# Fitting an antibody to an acidic helix of a HigA antidote protein

How does an antibody grip a surface where carboxylates sit beside greasy side chains? Charged groups need partners to compensate for the water they give up, while hydrocarbon needs a close-fitting cover. The site on this bacterial HigA family addiction module antidote protein poses both problems at once.

Target: MLPKHREPSHPGEILQDILEGAEITQQEAADRMGMPFQRVNSIVRRRRGVTADTALLLSALTKTTPEFWLNVQSTWDLWHALRARGGKVPRIRAIA

Starting antibody Fv: VH: EVQLVESGGGLVQPGGSLRLSCAASGFTLGNFTISWVRQAPGKGLEWVSVIWHDGKTKYADSVKGRFTISRHNSKNTLYLQMNSLRAEDTAVYYCARFQINSAVWGQGTTVTVSS VL: DIVMTQSPSFLSASVGDRVTITCRASQGNKDLKVAWYQQKPGKAPKLLIYAASNLQSGVPSRFSGSGSGTEFTLTISSLQPEDFATYYCQQNQRGLPKTFGQGTKLEIK

This is the structural model for those sequences.
């Protein structure tokens, strides 16, 4: 569900928690996924989002689903798009 | 913002049981590591229990076998079931979300174990 | 588990003083990081310093942290009236429960 009054969790916040709980450094996560350390770090620092390719790698790493990561990212993106519009839903005449 | 709110504290006799609740808002509790921390009157903070995102749990030796941490994802709520309570379990109980760069604490709920 | 020991347990100081609180870990490794918290009576602890030396947003710059391995410090460079409280360190090693030092009560002199 899209929260109205506060920013939803970025995928990086969840990834950070998983890595902290699993005794795995960001460098080790990057190595296992075959991606640059700076890409993992940028996601954890909430400066880079999760793409479909990244979601596949994250799901394999964390024993989750790619859909989990994409859904978290989509909620983040939708909230920020709404915030950029001043919190107002676009006023468009709906089809019948 | 993100919030944790404890409830369920009260007065209970030694040997009794009590279940604490910690309701989360502003985030999905099941995606994060959540801890119970307690503080006896005039004493320091003591870690009690933790549940990780994958459901693994750990307990302080002083409560192991008597306390059970759990969560109910559809209610976005964490629980601490406390059995065989002792006087030394008297404390304010906090739930908390810790990451290396942040901490979210509840306001605490008071448990008093007394004859 | 890592036991965190704070010193001193009590500290009496005046407004304007520089104070230092030390936290020592029973085991150290390169990944050990600590957080520092301030707690006032009847309130939940407030995060001041994370990952040993990083100042939390909204915390005054008179607070600083340092240390590595097994020894960590919290410093208040010029004590203010609102700084009289109890301070805790918390170990924050990956994969372990987040345990606390026993606390340091900072009192008005």

H: and L: mark the binder's heavy and light chains, each numbered sequentially; residues without a prefix are the target's. Every structure and binding effect here is computed, and none is measured.

The starting design lays its heavy-chain loops and CDR-L3 along the helix running through Glu13, Asp17 and Glu20. Each variant is made from, and compared with, the best design so far: the incumbent.

## H:p.Thr33Arg and H:p.Gln99Arg

Is this variant a stronger binder? No, it is predicted to be far weaker. H:Thr33 in CDR-H1 hydrogen-bonds to Asp17, while H:Gln99 in CDR-H3 bonds to the Glu13 backbone and rests on Gln16. Arginines suit an acidic helix in principle, but this pair yields no dependable pose, perhaps through crowding.

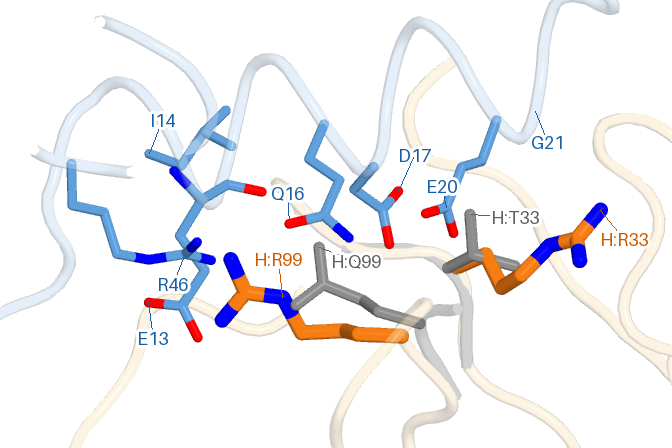
H:p.Thr33Arg and H:p.Gln99Arg overlaid on the earlier pose near Glu13, Asp17 and Glu20, with old side chains gray, new ones orange and target residues blue. These views use one predicted model apiece and draw its polar contacts as dashes; only those that persist from model to model count as bonds in the text.

## H:p.Phe32Trp and L:p.Gly95Met

Is binding lost with these replacements? Yes, predicted binding declines steeply. H:Phe32 lies against Glu13, Ile14 and Asp17, and L:Gly95 shares a backbone hydrogen bond with Glu20. Both replacements add bulk where the fit may already be close, and the resulting arrangement is uncertain.

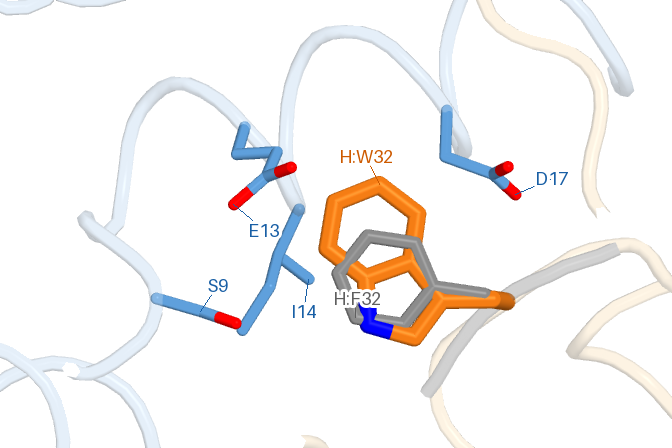
H:p.Phe32Trp overlaid on the earlier pose near Glu13, Ile14 and Asp17.

## H:p.Asn31Ser and H:p.Thr33Gly

Does this pair give the target a stronger partner than the incumbent? No, a much weaker one is predicted, with no reliable placement. Serine offers less surface than H:Asn31 to cover Ile14 and Phe68, and glycine lacks the hydroxyl that H:Thr33 offers Asp17.

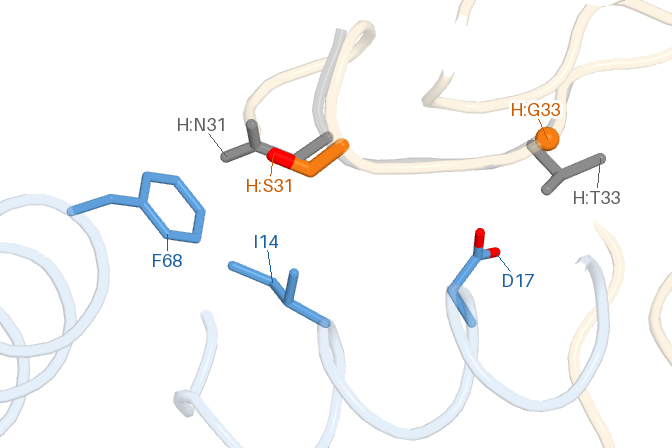
H:p.Asn31Ser and H:p.Thr33Gly overlaid on the earlier pose near Ile14, Asp17 and Phe68.

## H:p.Asn31Phe and H:p.His53Met

True or false: these replacements weaken the binder. True, it is predicted to be weaker, though the drop is smaller than in the preceding variants. Phenylalanine looks suited to Ile14 and Phe68, while methionine removes the CDR-H2 ring that leans on Ile18. With the pose unresolved, their effects cannot be separated.

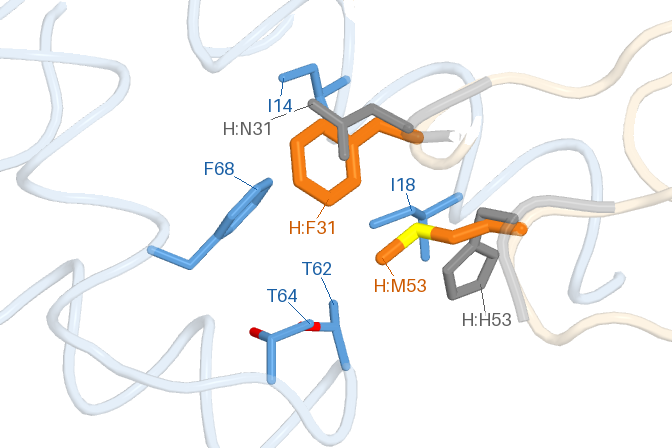
H:p.Asn31Phe and H:p.His53Met overlaid on the earlier pose near Ile14, Ile18 and Phe68.

## H:p.Thr33Ala and H:p.Trp52Ile

Is this variant a stronger binder? No, it comes out far weaker in the prediction, and its position is unclear. Alanine has no side-chain hydrogen bond to offer Asp17. Isoleucine replaces the flat indole lying over Gly21, where the lack of a side chain leaves room for a broad ring.

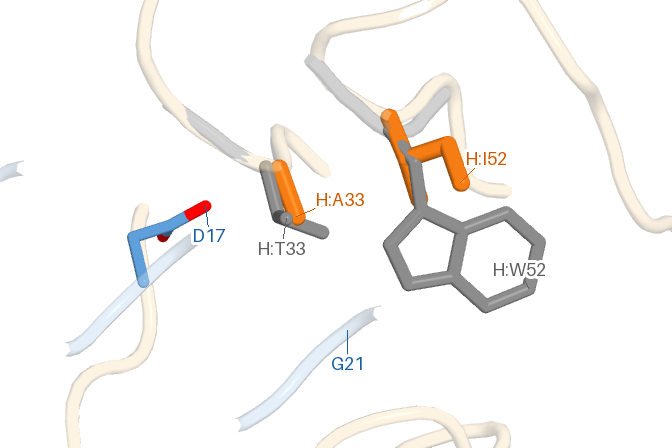
H:p.Thr33Ala and H:p.Trp52Ile overlaid on the earlier pose near Asp17 and Gly21.

## H:p.Asn31Tyr and H:p.Thr33Arg

Is binding lost with this pair? No, predicted binding is gained, and the variant becomes the incumbent. H:Tyr31 covers Ile14 and Phe68 and now reaches Val72. H:Arg33 keeps the backbone hydrogen bond to Asp17, forms salt bridges with Asp17 and Glu20, and touches Gly21.

Nearby, H:Trp52 gains a hydrogen bond to the Gly21 backbone. The light chain gives ground: L:Arg94 leaves Glu20 and Thr25, and L:Gly95 loses its bond to Glu20. Wider hydrophobic cover and charge pairing plausibly outweigh those losses, though neither replacement is tested alone. Arginine at H:33 can evidently fit, which casts suspicion on its earlier companion, H:Arg99.

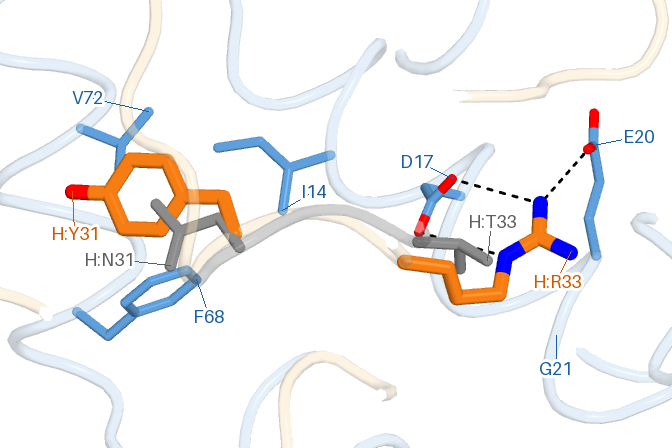
H:p.Asn31Tyr and H:p.Thr33Arg with Ile14, Asp17, Glu20, Phe68 and Val72.

## H:p.Arg33Gly and H:p.Gln99Arg

Does the target find a stronger partner in this variant? No, a far weaker one is expected, and no trustworthy pose emerges. Glycine gives up the salt bridges to Asp17 and Glu20. An arginine in place of H:Gln99, which now rests on Asp17, apparently cannot stand in for them.

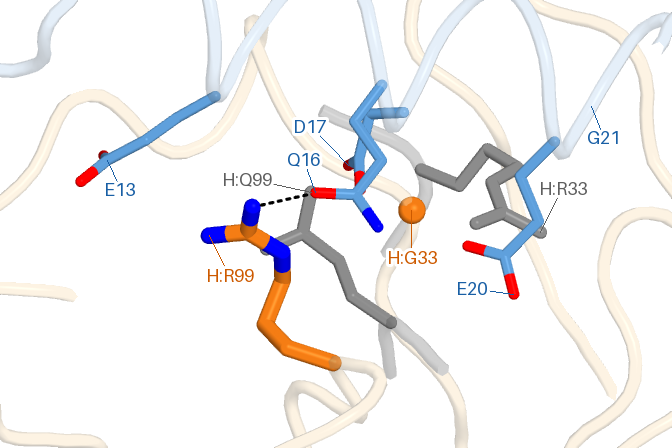
H:p.Arg33Gly and H:p.Gln99Arg near Glu13, Asp17 and Glu20.

## H:p.Arg33Gln and H:p.Ile100Leu

True or false: this pair makes a weaker binder. True, modelled binding falls sharply, leaving the pose in doubt. Glutamine can donate hydrogen bonds but has no charge to pair with Asp17 and Glu20. That seems the likelier cost, although leucine also reshapes the CDR-H3 side chain lying against Glu20.

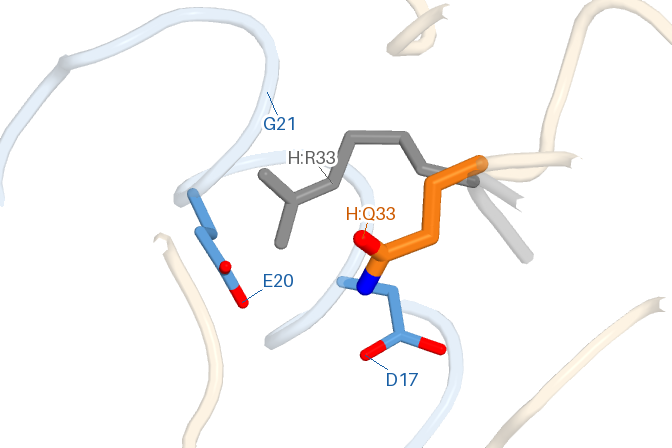
H:p.Arg33Gln near Asp17, Glu20 and Gly21.

## H:p.Tyr31Ser and H:p.Arg97Ile

Is this variant a stronger binder? No, it is computed to be much weaker, with no settled placement. Serine is too short to span Ile14, Phe68 and Val72, and isoleucine cannot make the salt bridge that H:Arg97 forms with Glu13. Either loss could matter.

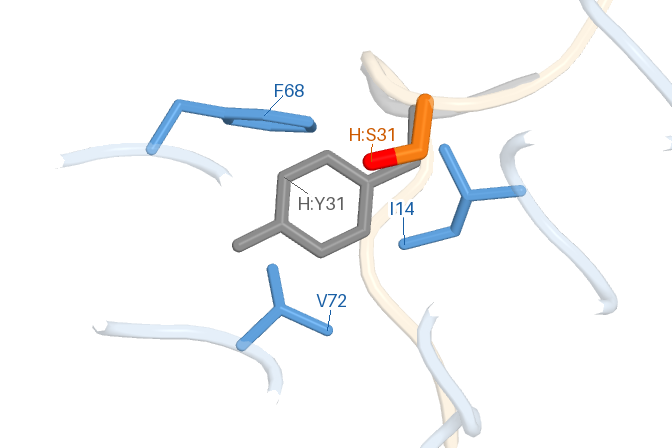
H:p.Tyr31Ser overlaid on the earlier pose near Ile14, Phe68 and Val72.

## H:p.Trp52Asp and H:p.Gln99Arg

Is binding lost with these replacements? Yes, predicted binding drops heavily and the geometry is uncertain. Aspartate removes the indole that covers and bonds to Gly21, and brings negative charge toward an acidic helix. H:Arg99 again accompanies a large loss, though never on its own.

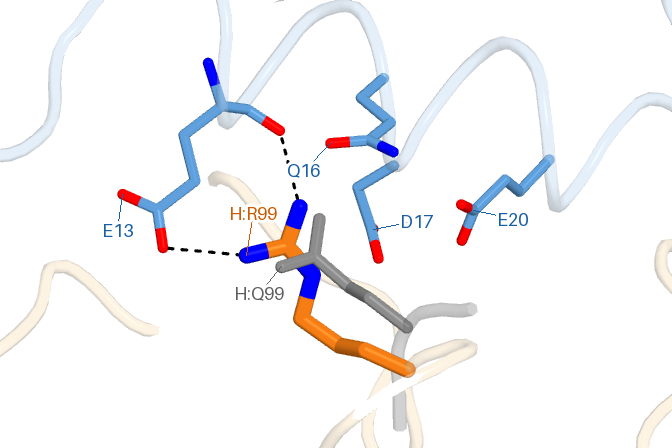
H:p.Gln99Arg near Glu13, Gln16, Asp17 and Glu20.

## H:p.Tyr31Ile and L:p.Gly95Lys

Does this pair give the target a stronger partner? No, the prediction is a far weaker one, without a credible pose. Isoleucine is hydrophobic but lacks tyrosine's reach across Ile14, Phe68 and Val72. L:Gly95 only grazes Glu20, Gly21 and Glu23; lysine matches the local charge, but this loop may need glycine's smallness or flexibility.

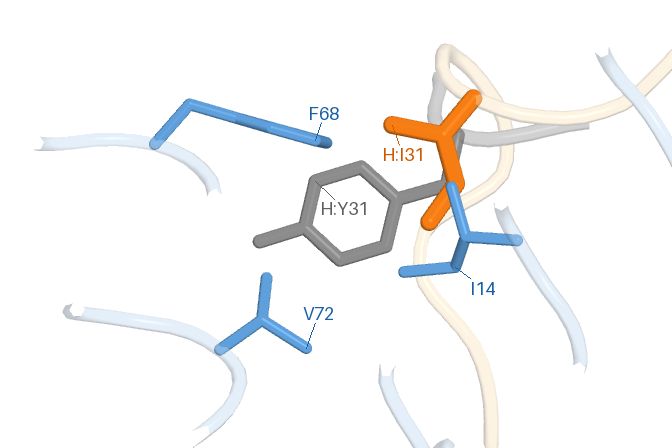
H:p.Tyr31Ile overlaid on the earlier pose near Ile14, Phe68 and Val72.

## H:p.Tyr31Asn and H:p.Asn101Tyr

True or false: these replacements weaken the binder. True, it is predicted to be far weaker and cannot be placed reliably. Restoring asparagine at H:31 removes the ring that reaches Val72, while a bulky tyrosine displaces the small H:Asn101 amide that hydrogen-bonds to Gln16.

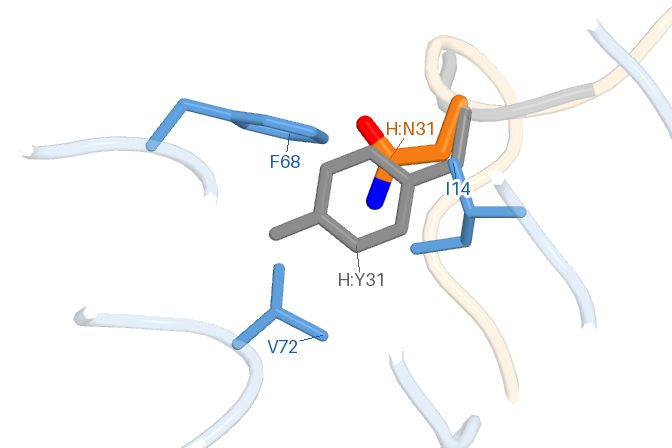
H:p.Tyr31Asn near Ile14, Phe68 and Val72.

## H:p.Tyr31Leu and H:p.Phe98Asp

Is this variant a stronger binder? No, a much weaker one is expected, with an unresolved pose. Leucine offers the hydrophobic patch less surface than tyrosine does. H:Phe98 merely brushes Asp17 and Glu20, but an aspartate there could repel both.

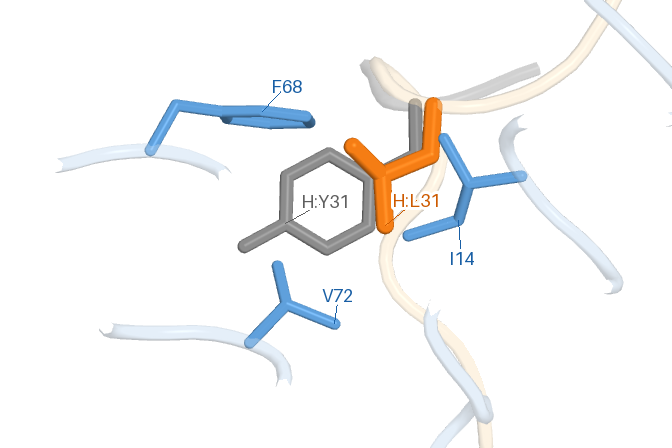
H:p.Tyr31Leu overlaid on the earlier pose near Ile14, Phe68 and Val72.

## H:p.Tyr31Arg and H:p.His53Trp

Is binding lost with this pair? Yes, computed binding declines greatly, and no convincing complex forms. Arginine brings a charge to Ile14, Phe68 and Val72, none of which can pair with it. Tryptophan may also be too large for the place H:His53 occupies against Ile18.

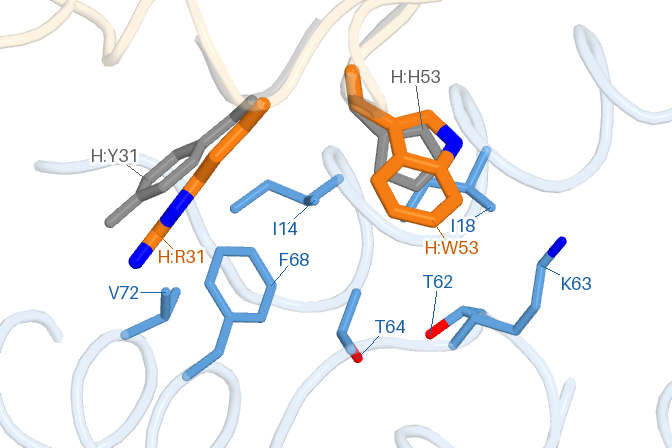
H:p.Tyr31Arg and H:p.His53Trp overlaid on the earlier pose near Ile14, Ile18, Phe68 and Val72.

## H:p.Arg33Gly and H:p.Ile100Arg

Would the target have a stronger partner in this variant? No, a far weaker one by prediction, with its placement in doubt. H:Ile100 contacts Glu20, so arginine there seems well located. Yet it does not rescue a design missing the H:Arg33 salt bridges, suggesting that the position of a charge matters.

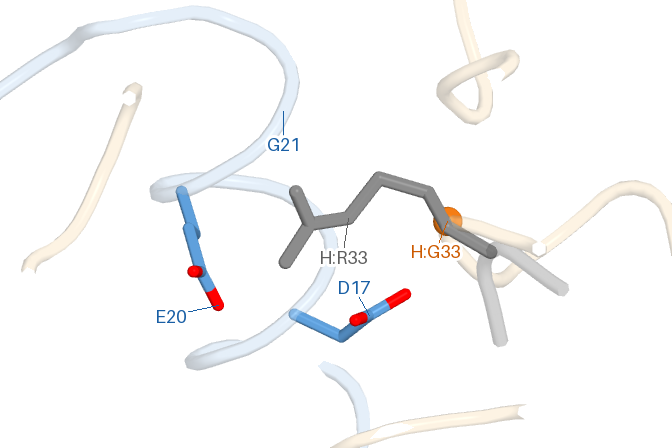
H:p.Arg33Gly near Asp17, Glu20 and Gly21.

## H:p.Gly26Trp and H:p.Gln99Asn

True or false: this pair makes a weaker binder. False; predicted binding barely shifts, and the incumbent stays. H:Gly26 hardly reaches Arg6, whereas tryptophan lies against His5 and Arg6. The shorter H:Asn99 loses the Glu13 backbone bond and only skims Asp17 and Glu20. Elsewhere, H:His53 gains a hydrogen bond to the Thr62 backbone and H:Asn101 loses its bond to Gln16. These changes may cancel, or each may matter little.

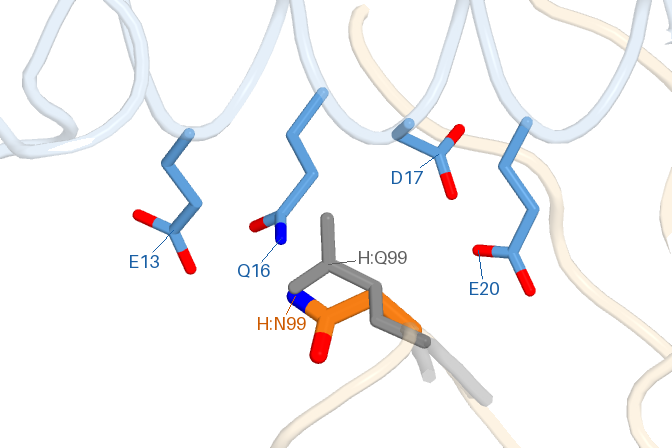
H:p.Gln99Asn near Glu13, Gln16, Asp17 and Glu20.

## H:p.Arg33His and H:p.His53Thr

Is this variant a stronger binder? No, it is modelled as much weaker, with no dependable pose. Histidine is shorter than arginine and mostly neutral, so it is unlikely to bridge Asp17 and Glu20. Threonine at H:53 offers Ile18 less surface than the ring does.

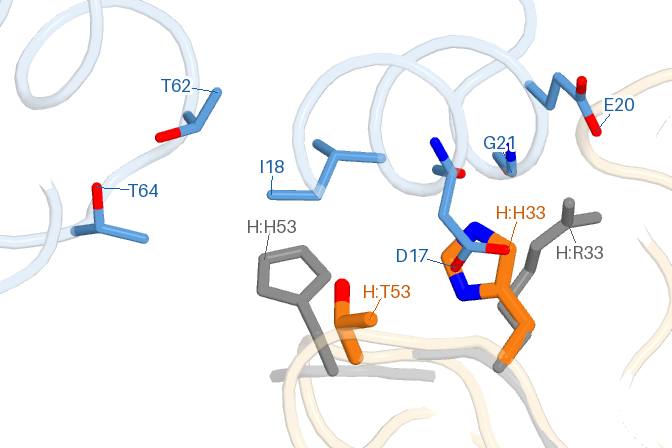
H:p.Arg33His and H:p.His53Thr overlaid on the earlier pose near Asp17, Ile18 and Glu20.

## H:p.Phe98Leu and H:p.Ile100Lys

Is binding lost with these replacements? No, predicted binding is gained, and the variant becomes the incumbent. H:Leu98 only brushes Asp17. H:Lys100 keeps isoleucine's backbone hydrogen bond and packing with Glu20; its charge may suit the acidic surroundings, but it forms no salt bridge.

The new contacts arise in CDR-H2, where H:His53 bonds to the Thr62 backbone and H:Asp54 pairs with Lys63. Meanwhile H:Gln99 and H:Asn101 lose their bonds to Glu13 and Gln16. The binder may settle slightly differently, but contacts at the replaced positions do not explain the gain.

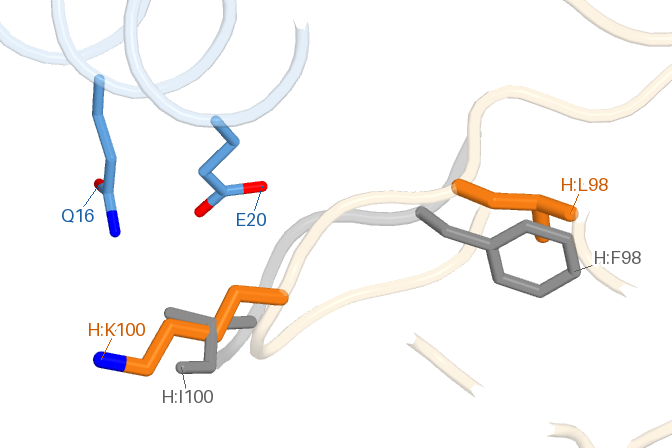
H:p.Phe98Leu and H:p.Ile100Lys with Gln16 and Glu20.

## The resulting design

The best design carries H:p.Asn31Tyr, H:p.Thr33Arg, H:p.Phe98Leu and H:p.Ile100Lys. It is predicted to bind far better than the start, with moderate confidence in the modelled interface.

Its sequence: VH: EVQLVESGGGLVQPGGSLRLSCAASGFTLGYFRISWVRQAPGKGLEWVSVIWHDGKTKYADSVKGRFTISRHNSKNTLYLQMNSLRAEDTAVYYCARLQKNSAVWGQGTTVTVSS VL: DIVMTQSPSFLSASVGDRVTITCRASQGNKDLKVAWYQQKPGKAPKLLIYAASNLQSGVPSRFSGSGSGTEFTLTISSLQPEDFATYYCQQNQRGLPKTFGQGTKLEIK

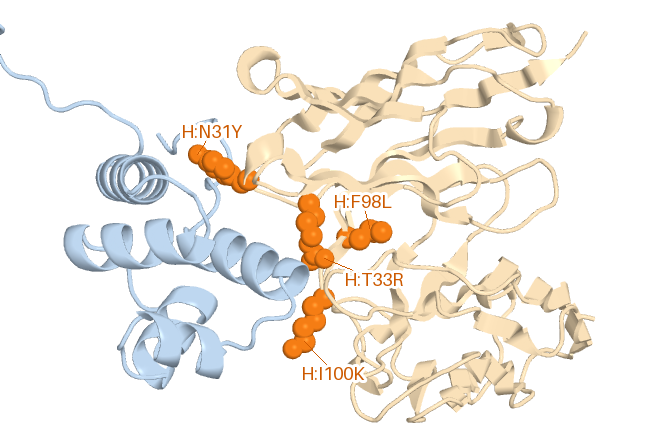
The whole complex, with the target pale blue, the binder pale orange and side chains that differ from the start as orange spheres.

## What does this target want from a binder?

The predictions favor a CDR-H1 that answers both chemistries: tyrosine at H:31 over Ile14, Phe68 and Val72, phenylalanine at H:32 against the helix, and arginine at H:33 bridging Asp17 and Glu20. Around it, they favor H:Trp52 over Gly21, H:His53 between Ile18 and Thr62, and salt bridges from H:Asp54 to Lys63 and H:Arg97 to Glu13. Glu20 also takes backbone hydrogen bonds from H:Lys100 and L:Gly95, the latter present again in the best design. The hydrogen bonds of H:Gln99 and H:Asn101 appear dispensable.

Since all replacements come in pairs, the cautions are inferences. The predictions disfavor small, aliphatic or charged substitutes for H:Tyr31, shorter neutral substitutes for H:Arg33, new carboxylates near the acidic helix, and long side chains at L:95. They also disfavor arginine at H:99: even on this acidic surface, a positive charge seems to help only where it fits.